Engineer: The target is a blue (type 1) copper domain-containing protein from Acetobacteraceae: MSLPPMRRRELFAGAALTLAVIPAARAATARIVIDDYAFQPMELRIAAGTAVTWENRDSSPHNVVSSATPRVFRSRTMGTGEGFSFTFAEPGTYRYFCSLHPHMQAVVMVT

The starting binder is an antibody Fv: VH: EVQLVQSGAEVKKPGSSVKVSCKASGYTFTDFLIHWVRQAPGQGLEWIGYIVPEAGITKYAQKFQGRVTLTSDKSTSTAYMELSSLRSEDTAVYYCARGGDTPEEQYVWGQGTTVTVSS VL: DIQMTQSPSSLSASVGDRVTITCRASEHISNFLSWYQQKPGKVPKLLIYNADELAEGVPSRFSGSGSGTDFTLTISSLQPEDVATYYCQHDGPDKMTFGQGTRLEIK

Backbone model:
Amino acid sequence: MSLPPMRRRELFAGAALTLAVIPAARAATARIVIDDYAFQPMELRIAAGTAVTWENRDSSPHNVVSSATPRVFRSRTMGTGEGFSFTFAEPGTYRYFCSLHPHMQAVVMVT
Amino acid sequence: EVQLVQSGAEVKKPGSSVKVSCKASGYTFTDFLIHWVRQAPGQGLEWIGYIVPEAGITKYAQKFQGRVTLTSDKSTSTAYMELSSLRSEDTAVYYCARGGDTPEEQYVWGQGTTVTVSS
Amino acid sequence: DIQMTQSPSSLSASVGDRVTITCRASEHISNFLSWYQQKPGKVPKLLIYNADELAEGVPSRFSGSGSGTDFTLTISSLQPEDVATYYCQHDGPDKMTFGQGTRLEIK
Repeated sequence: MSLPPMRRRELFAGAALTLAVIPAARAATARIVIDDYAFQPMELRIAAGTAVTWENRDSSPHNVVSSATPRVFRSRTMGTGEGFSFTFAEPGTYRYFCSLHPHMQAVVMVT
Repeated sequence: EVQLVQSGAEVKKPGSSVKVSCKASGYTFTDFLIHWVRQAPGQGLEWIGYIVPEAGITKYAQKFQGRVTLTSDKSTSTAYMELSSLRSEDTAVYYCARGGDTPEEQYVWGQGTTVTVSS
Repeated sequence: DIQMTQSPSSLSASVGDRVTITCRASEHISNFLSWYQQKPGKVPKLLIYNADELAEGVPSRFSGSGSGTDFTLTISSLQPEDVATYYCQHDGPDKMTFGQGTRLEIK
């Protein structure tokens, strides 16, 4: 049995019933926009396994750098319209910032 | 240990150019931008500009636009500042500074390079 | 461009004195202000970040306060080793901006 392409829609099945079996293979996704020297939203709450995509909409370059030591993730410098993706596999609190503008700080909370 | 080691002192004639190097070690060079700042004798700190080595993106203070060029060499982890059409008021100590690893560390500074412009 | 104005330009004080140095930004900068100490022949050293947070390894006699446009660095009991020039600094969207500096001397 094959699953359909990951395309279709948020649809049909919130409740435990839906599928009898085993759930939807479609990975959860979320987006963070960088605009006006800020990460939007500044606090993002997601489930483990969610892929998060940052998109830079500022004219200034930005990056995304985990505050942890060692770093859990680190993007390249993104010009306008460029993006970065990271999948948060493990529950936890993931603070991050822009190393070009260190006062730009944000957090992803993963459950 | 993160270090920025700058090239040695320079004595220059008015109208000439100087190129100061800033060799980075102890971190991934392309992960952070490099600022350049100068300090004339008895004067305050003056921002010149920055370069983002990963992308080659530069920004210059208006005062230096047209006279300064910031470059970098990823293979040697070295940033460069070239200042042209030198005048006596360009006599200063020139610093490179890397953005901090964390918000509270903000900057790691090079040791400074004295440039003296005299006839 | 944002301008940072320090006051006073210089001051002399005795060991043990409480010293205050002020910094005014030409427009609102929230708490995005740092204080640096620079001794002759040395690179600037971070004292305070985010207006009032003490940097690691800095003596507790140093403190910062303020937000918006008006900021203050305080040395609660001046020590001989505190002779230096002090700078306020703001990381603007795309640049570093420094105040003109305040020279602090011992009487």

Where does it sit?

Analyst: Mostly on target loops, around Y37, P61, R74, T77, L100 and H103. Binder residues are labelled heavy or light, and numbering is sequential along each chain rather than by an antibody scheme. All structures and effects on binding are a model's predictions, presumably reasonable but unmeasured.

Engineer: What does the first trial, heavy D101G in CDR-H3, do?

Analyst: It is predicted to improve binding and becomes the baseline. The aspartate's salt bridge to target R71 goes, and glycine only grazes target F97, S99 and P102. Heavy T102 now rests on target F97 and heavy A55 on target T77, while heavy E54 leaves target R76. Glycine may let the loop settle in a way that outweighs the lost charge pair.

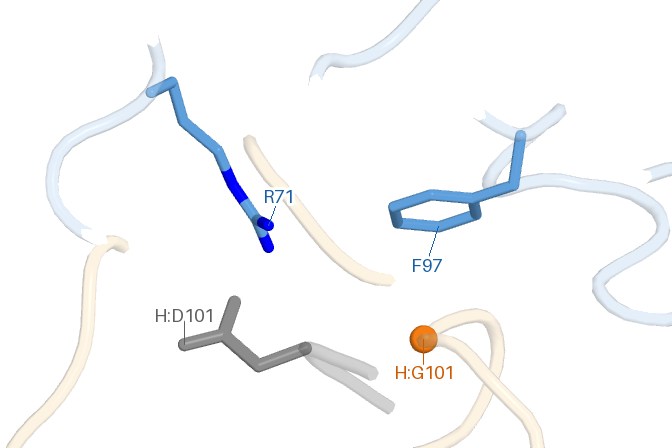
Heavy D101G, with the old side chain in gray, the new in orange, and target R71 and F97 in blue. In every panel, a dashed line is a polar contact in that particular model; the text follows the consensus of the predictions, so the two can differ.

Engineer: And heavy G100E, next door?

Analyst: It ranks far lower. The glycine lightly brushes target S99, L100 and P102, and with glutamate the antibody cannot be placed reliably. There may be no room for a long, charged side chain.

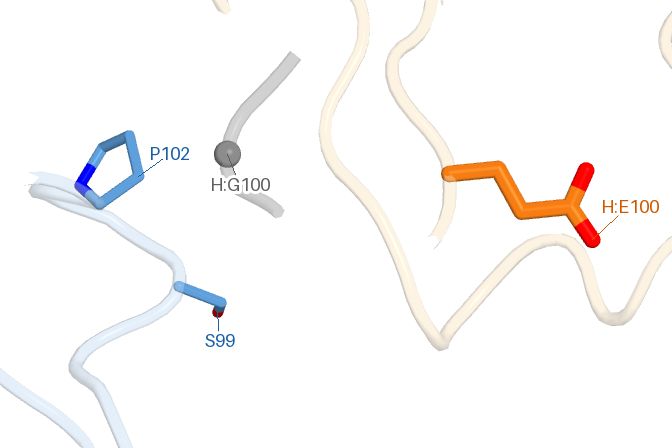
Heavy G100E, overlaid on the baseline pose, with target S99 and P102.

Engineer: What about heavy I57S with light D94S?

Analyst: The pair is expected to reduce affinity sharply. In the baseline, heavy I57 lies against target P61, and light D94 hydrogen-bonds to target Y37 and H101. Serine shortens both side chains, but no dependable pose emerges, and this trial cannot separate their effects.

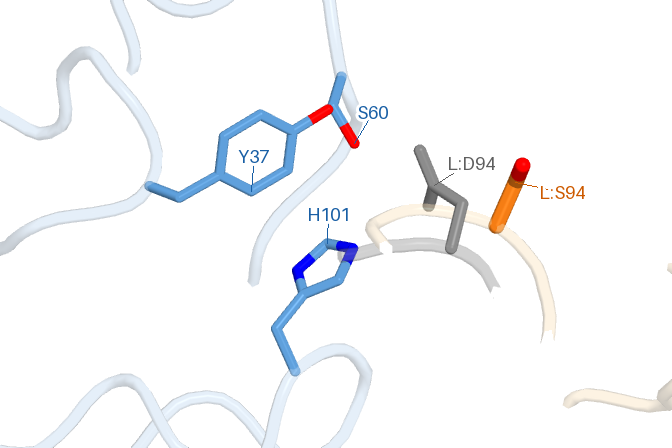
Light D94S with target Y37, S60 and H101.

Engineer: How does heavy P103S fare?

Analyst: It is predicted to impair binding severely, leaving the placement uncertain. The proline sits against target Q105, and its ring restricts the CDR-H3 backbone. Serine probably gives up both nonpolar surface and rigidity.

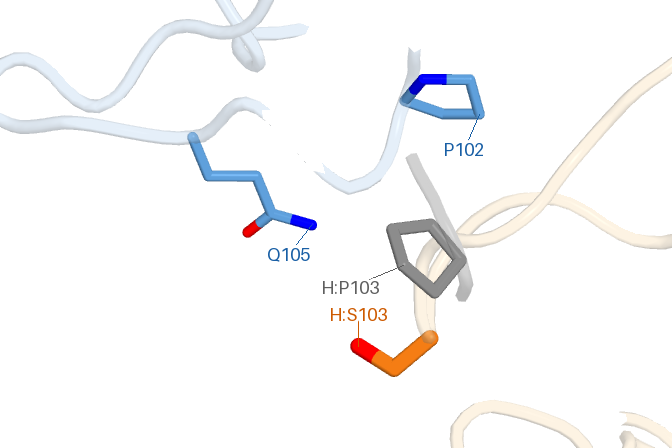
Heavy P103S, overlaid on the baseline pose, with target P102 and Q105.

Engineer: Suppose heavy E54L accompanies heavy P103S?

Analyst: That also ranks far lower, with no trustworthy pose. Heavy E54 hydrogen-bonds to the backbone and side chain of target T77, which leucine's side chain cannot do. Since heavy P103S is damaging alone, we learn only that leucine does not rescue it.

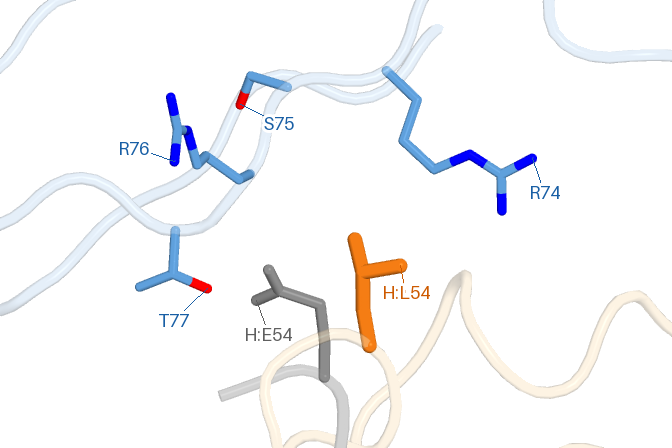
Heavy E54L with target R74, S75, R76 and T77.

Engineer: And heavy E54W by itself?

Analyst: It is expected to reduce affinity greatly, and the model finds no convincing arrangement. Tryptophan cannot accept hydrogen bonds from target T77 as a carboxylate does, and its bulk may also crowd the site.

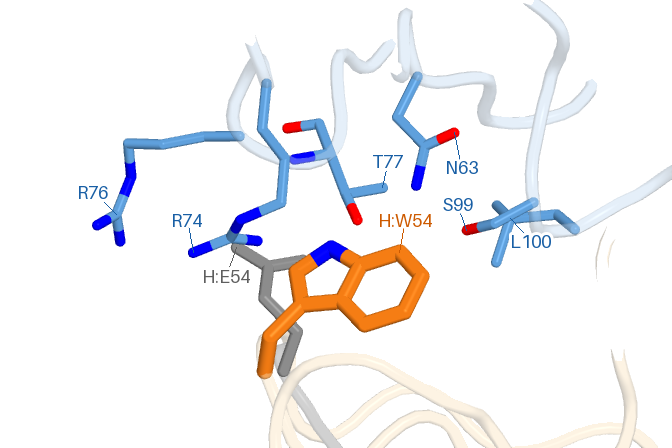
Heavy E54W, overlaid on the baseline pose, with target residues including R74, R76 and T77.

Engineer: What happens with heavy A55D, also in CDR-H2?

Analyst: It ranks far lower, again without a reliable pose. Alanine's methyl group nestles against target T77. Aspartate would put a charge into that contact, right beside acidic heavy E54, which is probably unfavorable.

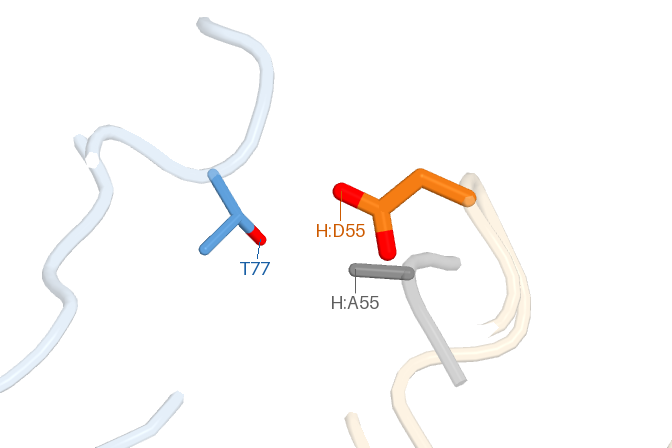
Heavy A55D with target T77.

Engineer: What does light D94S do alone?

Analyst: It is predicted to impair binding heavily, so it could account for the earlier paired result without heavy I57S. The pose is unresolved, but serine presumably lacks the reach or charge to keep this CDR-L3 residue's hydrogen bonds to target Y37 and H101.

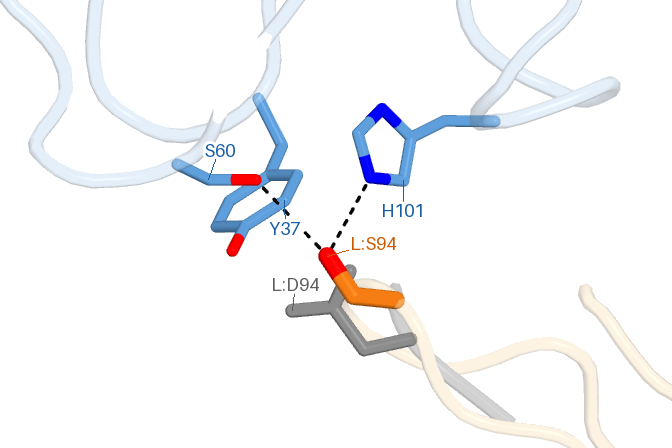
Light D94S beside target Y37, S60 and H101.

Engineer: How about light F32Y with light P93K?

Analyst: Together they are expected to enhance affinity, and both join heavy D101G in the baseline. In CDR-L1, tyrosine keeps phenylalanine's contact with target H103. Lysine lies against target Y37 as proline does, though a backbone hydrogen bond to target H101 disappears. Light D94 gains a hydrogen bond to target S60, and heavy E54 returns to target R76. Removing proline may let CDR-L3 adjust, but neither mutation can be credited separately.

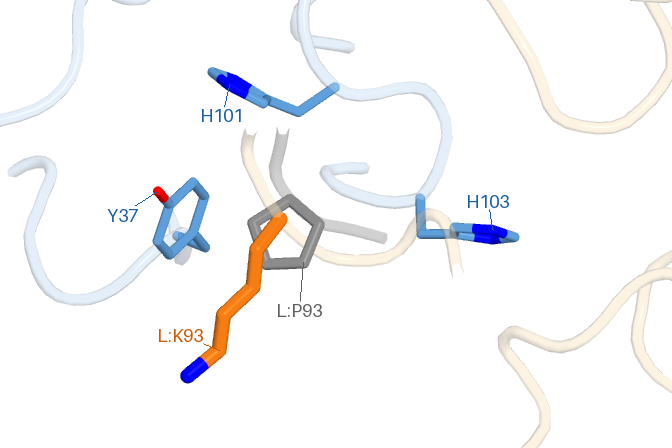
Light P93K with target Y37, H101 and H103.

Engineer: And light G92E?

Analyst: It ranks lower. Glycine skims target Y37 and H103, while glutamate skims only the latter. Heavy F32 gains contact with target F97, but heavy P103 loses the contact it now has with target P102. The added charge finds no partner and may nudge the loops out of place.

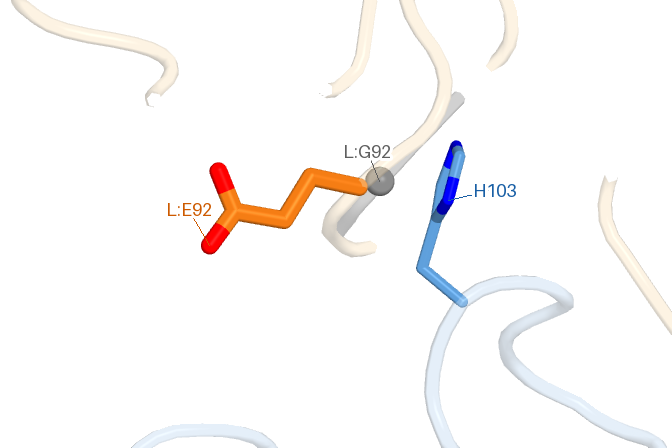
Light G92E with target H103.

Engineer: What comes of light D94Q?

Analyst: This mutation is predicted to impair binding. Glutamine still leans on target Y37 and hydrogen-bonds to it and target S60, but the bond to target H101 is gone. Together with the serine trial, that suggests aspartate's particular length and charge matter beyond simple polarity.

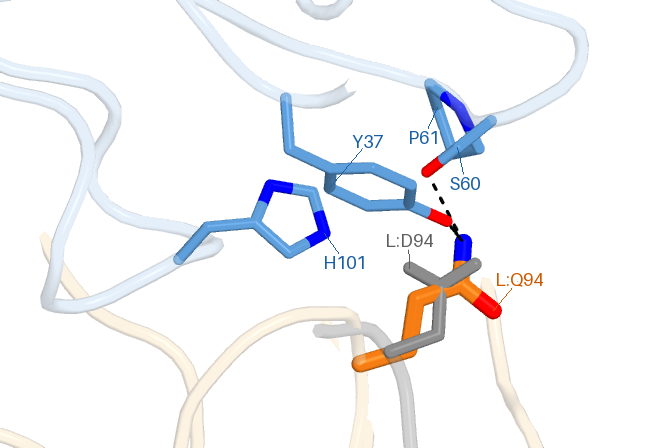
Light D94Q with target Y37, S60, P61 and H101.

Engineer: And light Y32V?

Analyst: Valine is expected to reduce affinity. It still meets target H103, but light D91 loses its hydrogen bond to that histidine, and light D94 its packing against target Y37. Heavy P103 shifts from target P102 to Q105, and heavy F32 picks up target F97. An aromatic ring seems to support the surrounding contacts better than a short, branched side chain.

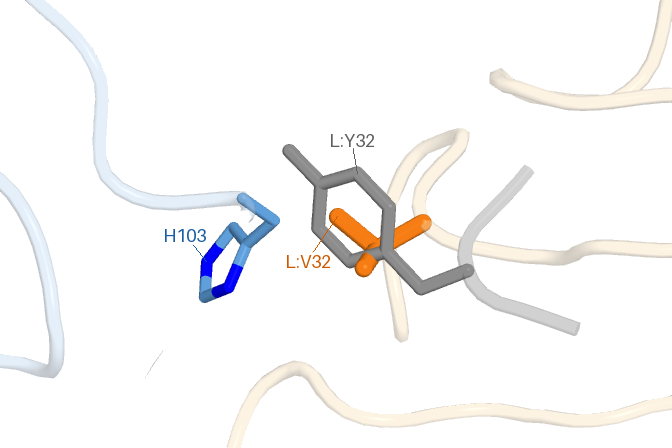
Light Y32V with target H103.

Engineer: How does heavy I57Y do?

Analyst: It ranks higher and is carried into the baseline. Both isoleucine and tyrosine rest on target P61, so the contacts alone don't explain the gain. Aromatic faces often stack well on proline rings, which is one plausible reason.

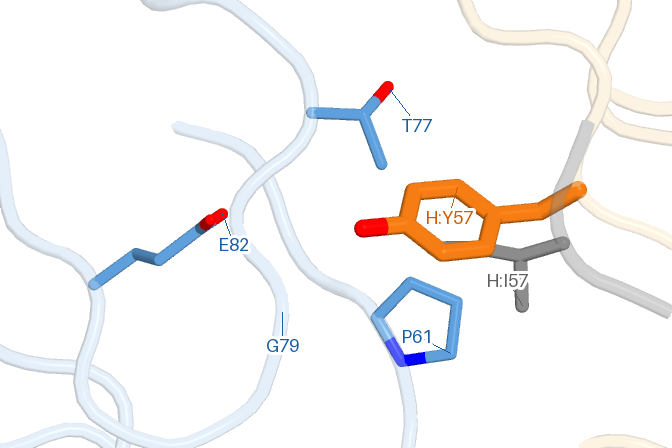
Heavy I57Y with target P61, T77, G79 and E82.

Engineer: What about light D52N with light G92W?

Analyst: The combination is predicted to impair binding. Light position 52, in CDR-L2, has no consistent target contact either way. Tryptophan loses glycine's faint contacts with target Y37 and H103, although light K93 gains a salt bridge to target D36. The bulk may disturb CDR-L3, but the two mutations are not separated.

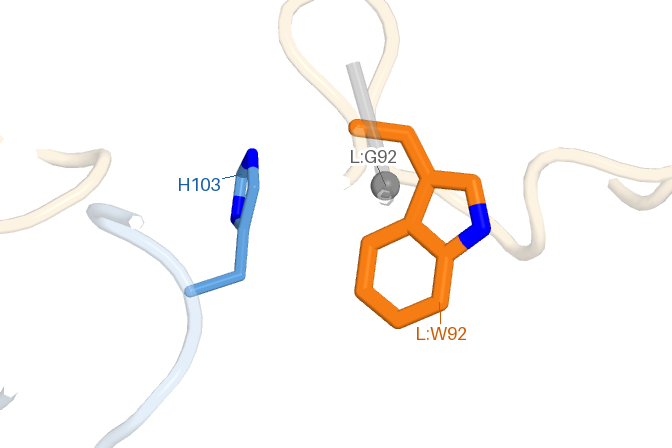
Light G92W with target H103.

Engineer: And heavy T30E with light D91H?

Analyst: They rank far lower. In CDR-H1, heavy position 30 loses its backbone hydrogen bond to target R74. Light D91 fits against target P102 and H103 and hydrogen-bonds to the latter, whereas histidine only grazes target H103. A new bond from the light G92 backbone to that residue apparently cannot compensate. Either mutation, or both, could be responsible.

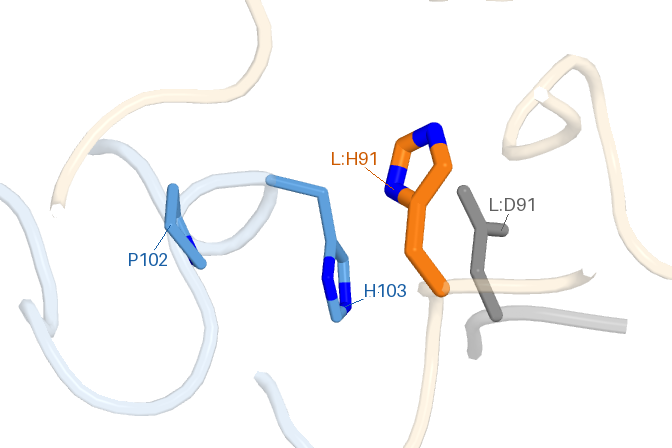
Light D91H with target P102 and H103.

Engineer: Which design is best overall?

Analyst: The one carrying heavy I57Y and D101G with light F32Y and P93K. It ranks far higher than the start, with moderate confidence in its predicted interface. Its sequence is: VH: EVQLVQSGAEVKKPGSSVKVSCKASGYTFTDFLIHWVRQAPGQGLEWIGYIVPEAGYTKYAQKFQGRVTLTSDKSTSTAYMELSSLRSEDTAVYYCARGGGTPEEQYVWGQGTTVTVSS VL: DIQMTQSPSSLSASVGDRVTITCRASEHISNYLSWYQQKPGKVPKLLIYNADELAEGVPSRFSGSGSGTDFTLTISSLQPEDVATYYCQHDGKDKMTFGQGTRLEIK

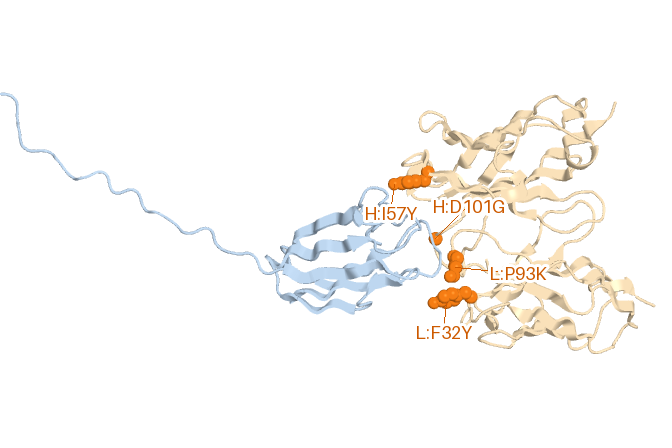
The whole final complex, with the target in pale blue, the binder in pale orange and side chains that differ from the start as orange spheres.

Engineer: So what does this target want from a binder?

Analyst: The predictions favor well-placed acidic side chains: heavy D31 pairing with target R71 and R74, heavy E54 bonding to target T77, light D91 to target H103, and light D94 to target Y37, S60 and H101. For packing, they favor aromatic rings at heavy 57 on target P61 and light 32 on target H103, a small alanine at heavy 55, and proline at heavy 103. Nonpolar heavy L33 and V52 cover target L100, though they, like heavy D31, are never varied, and light K93 lies along target Y37.

They also favor glycine at heavy 100, heavy 101 and light 92. On this evidence, avoid adding bulk or charge at the small positions, swapping heavy P103 for serine, or replacing the acids that hydrogen-bond to the target.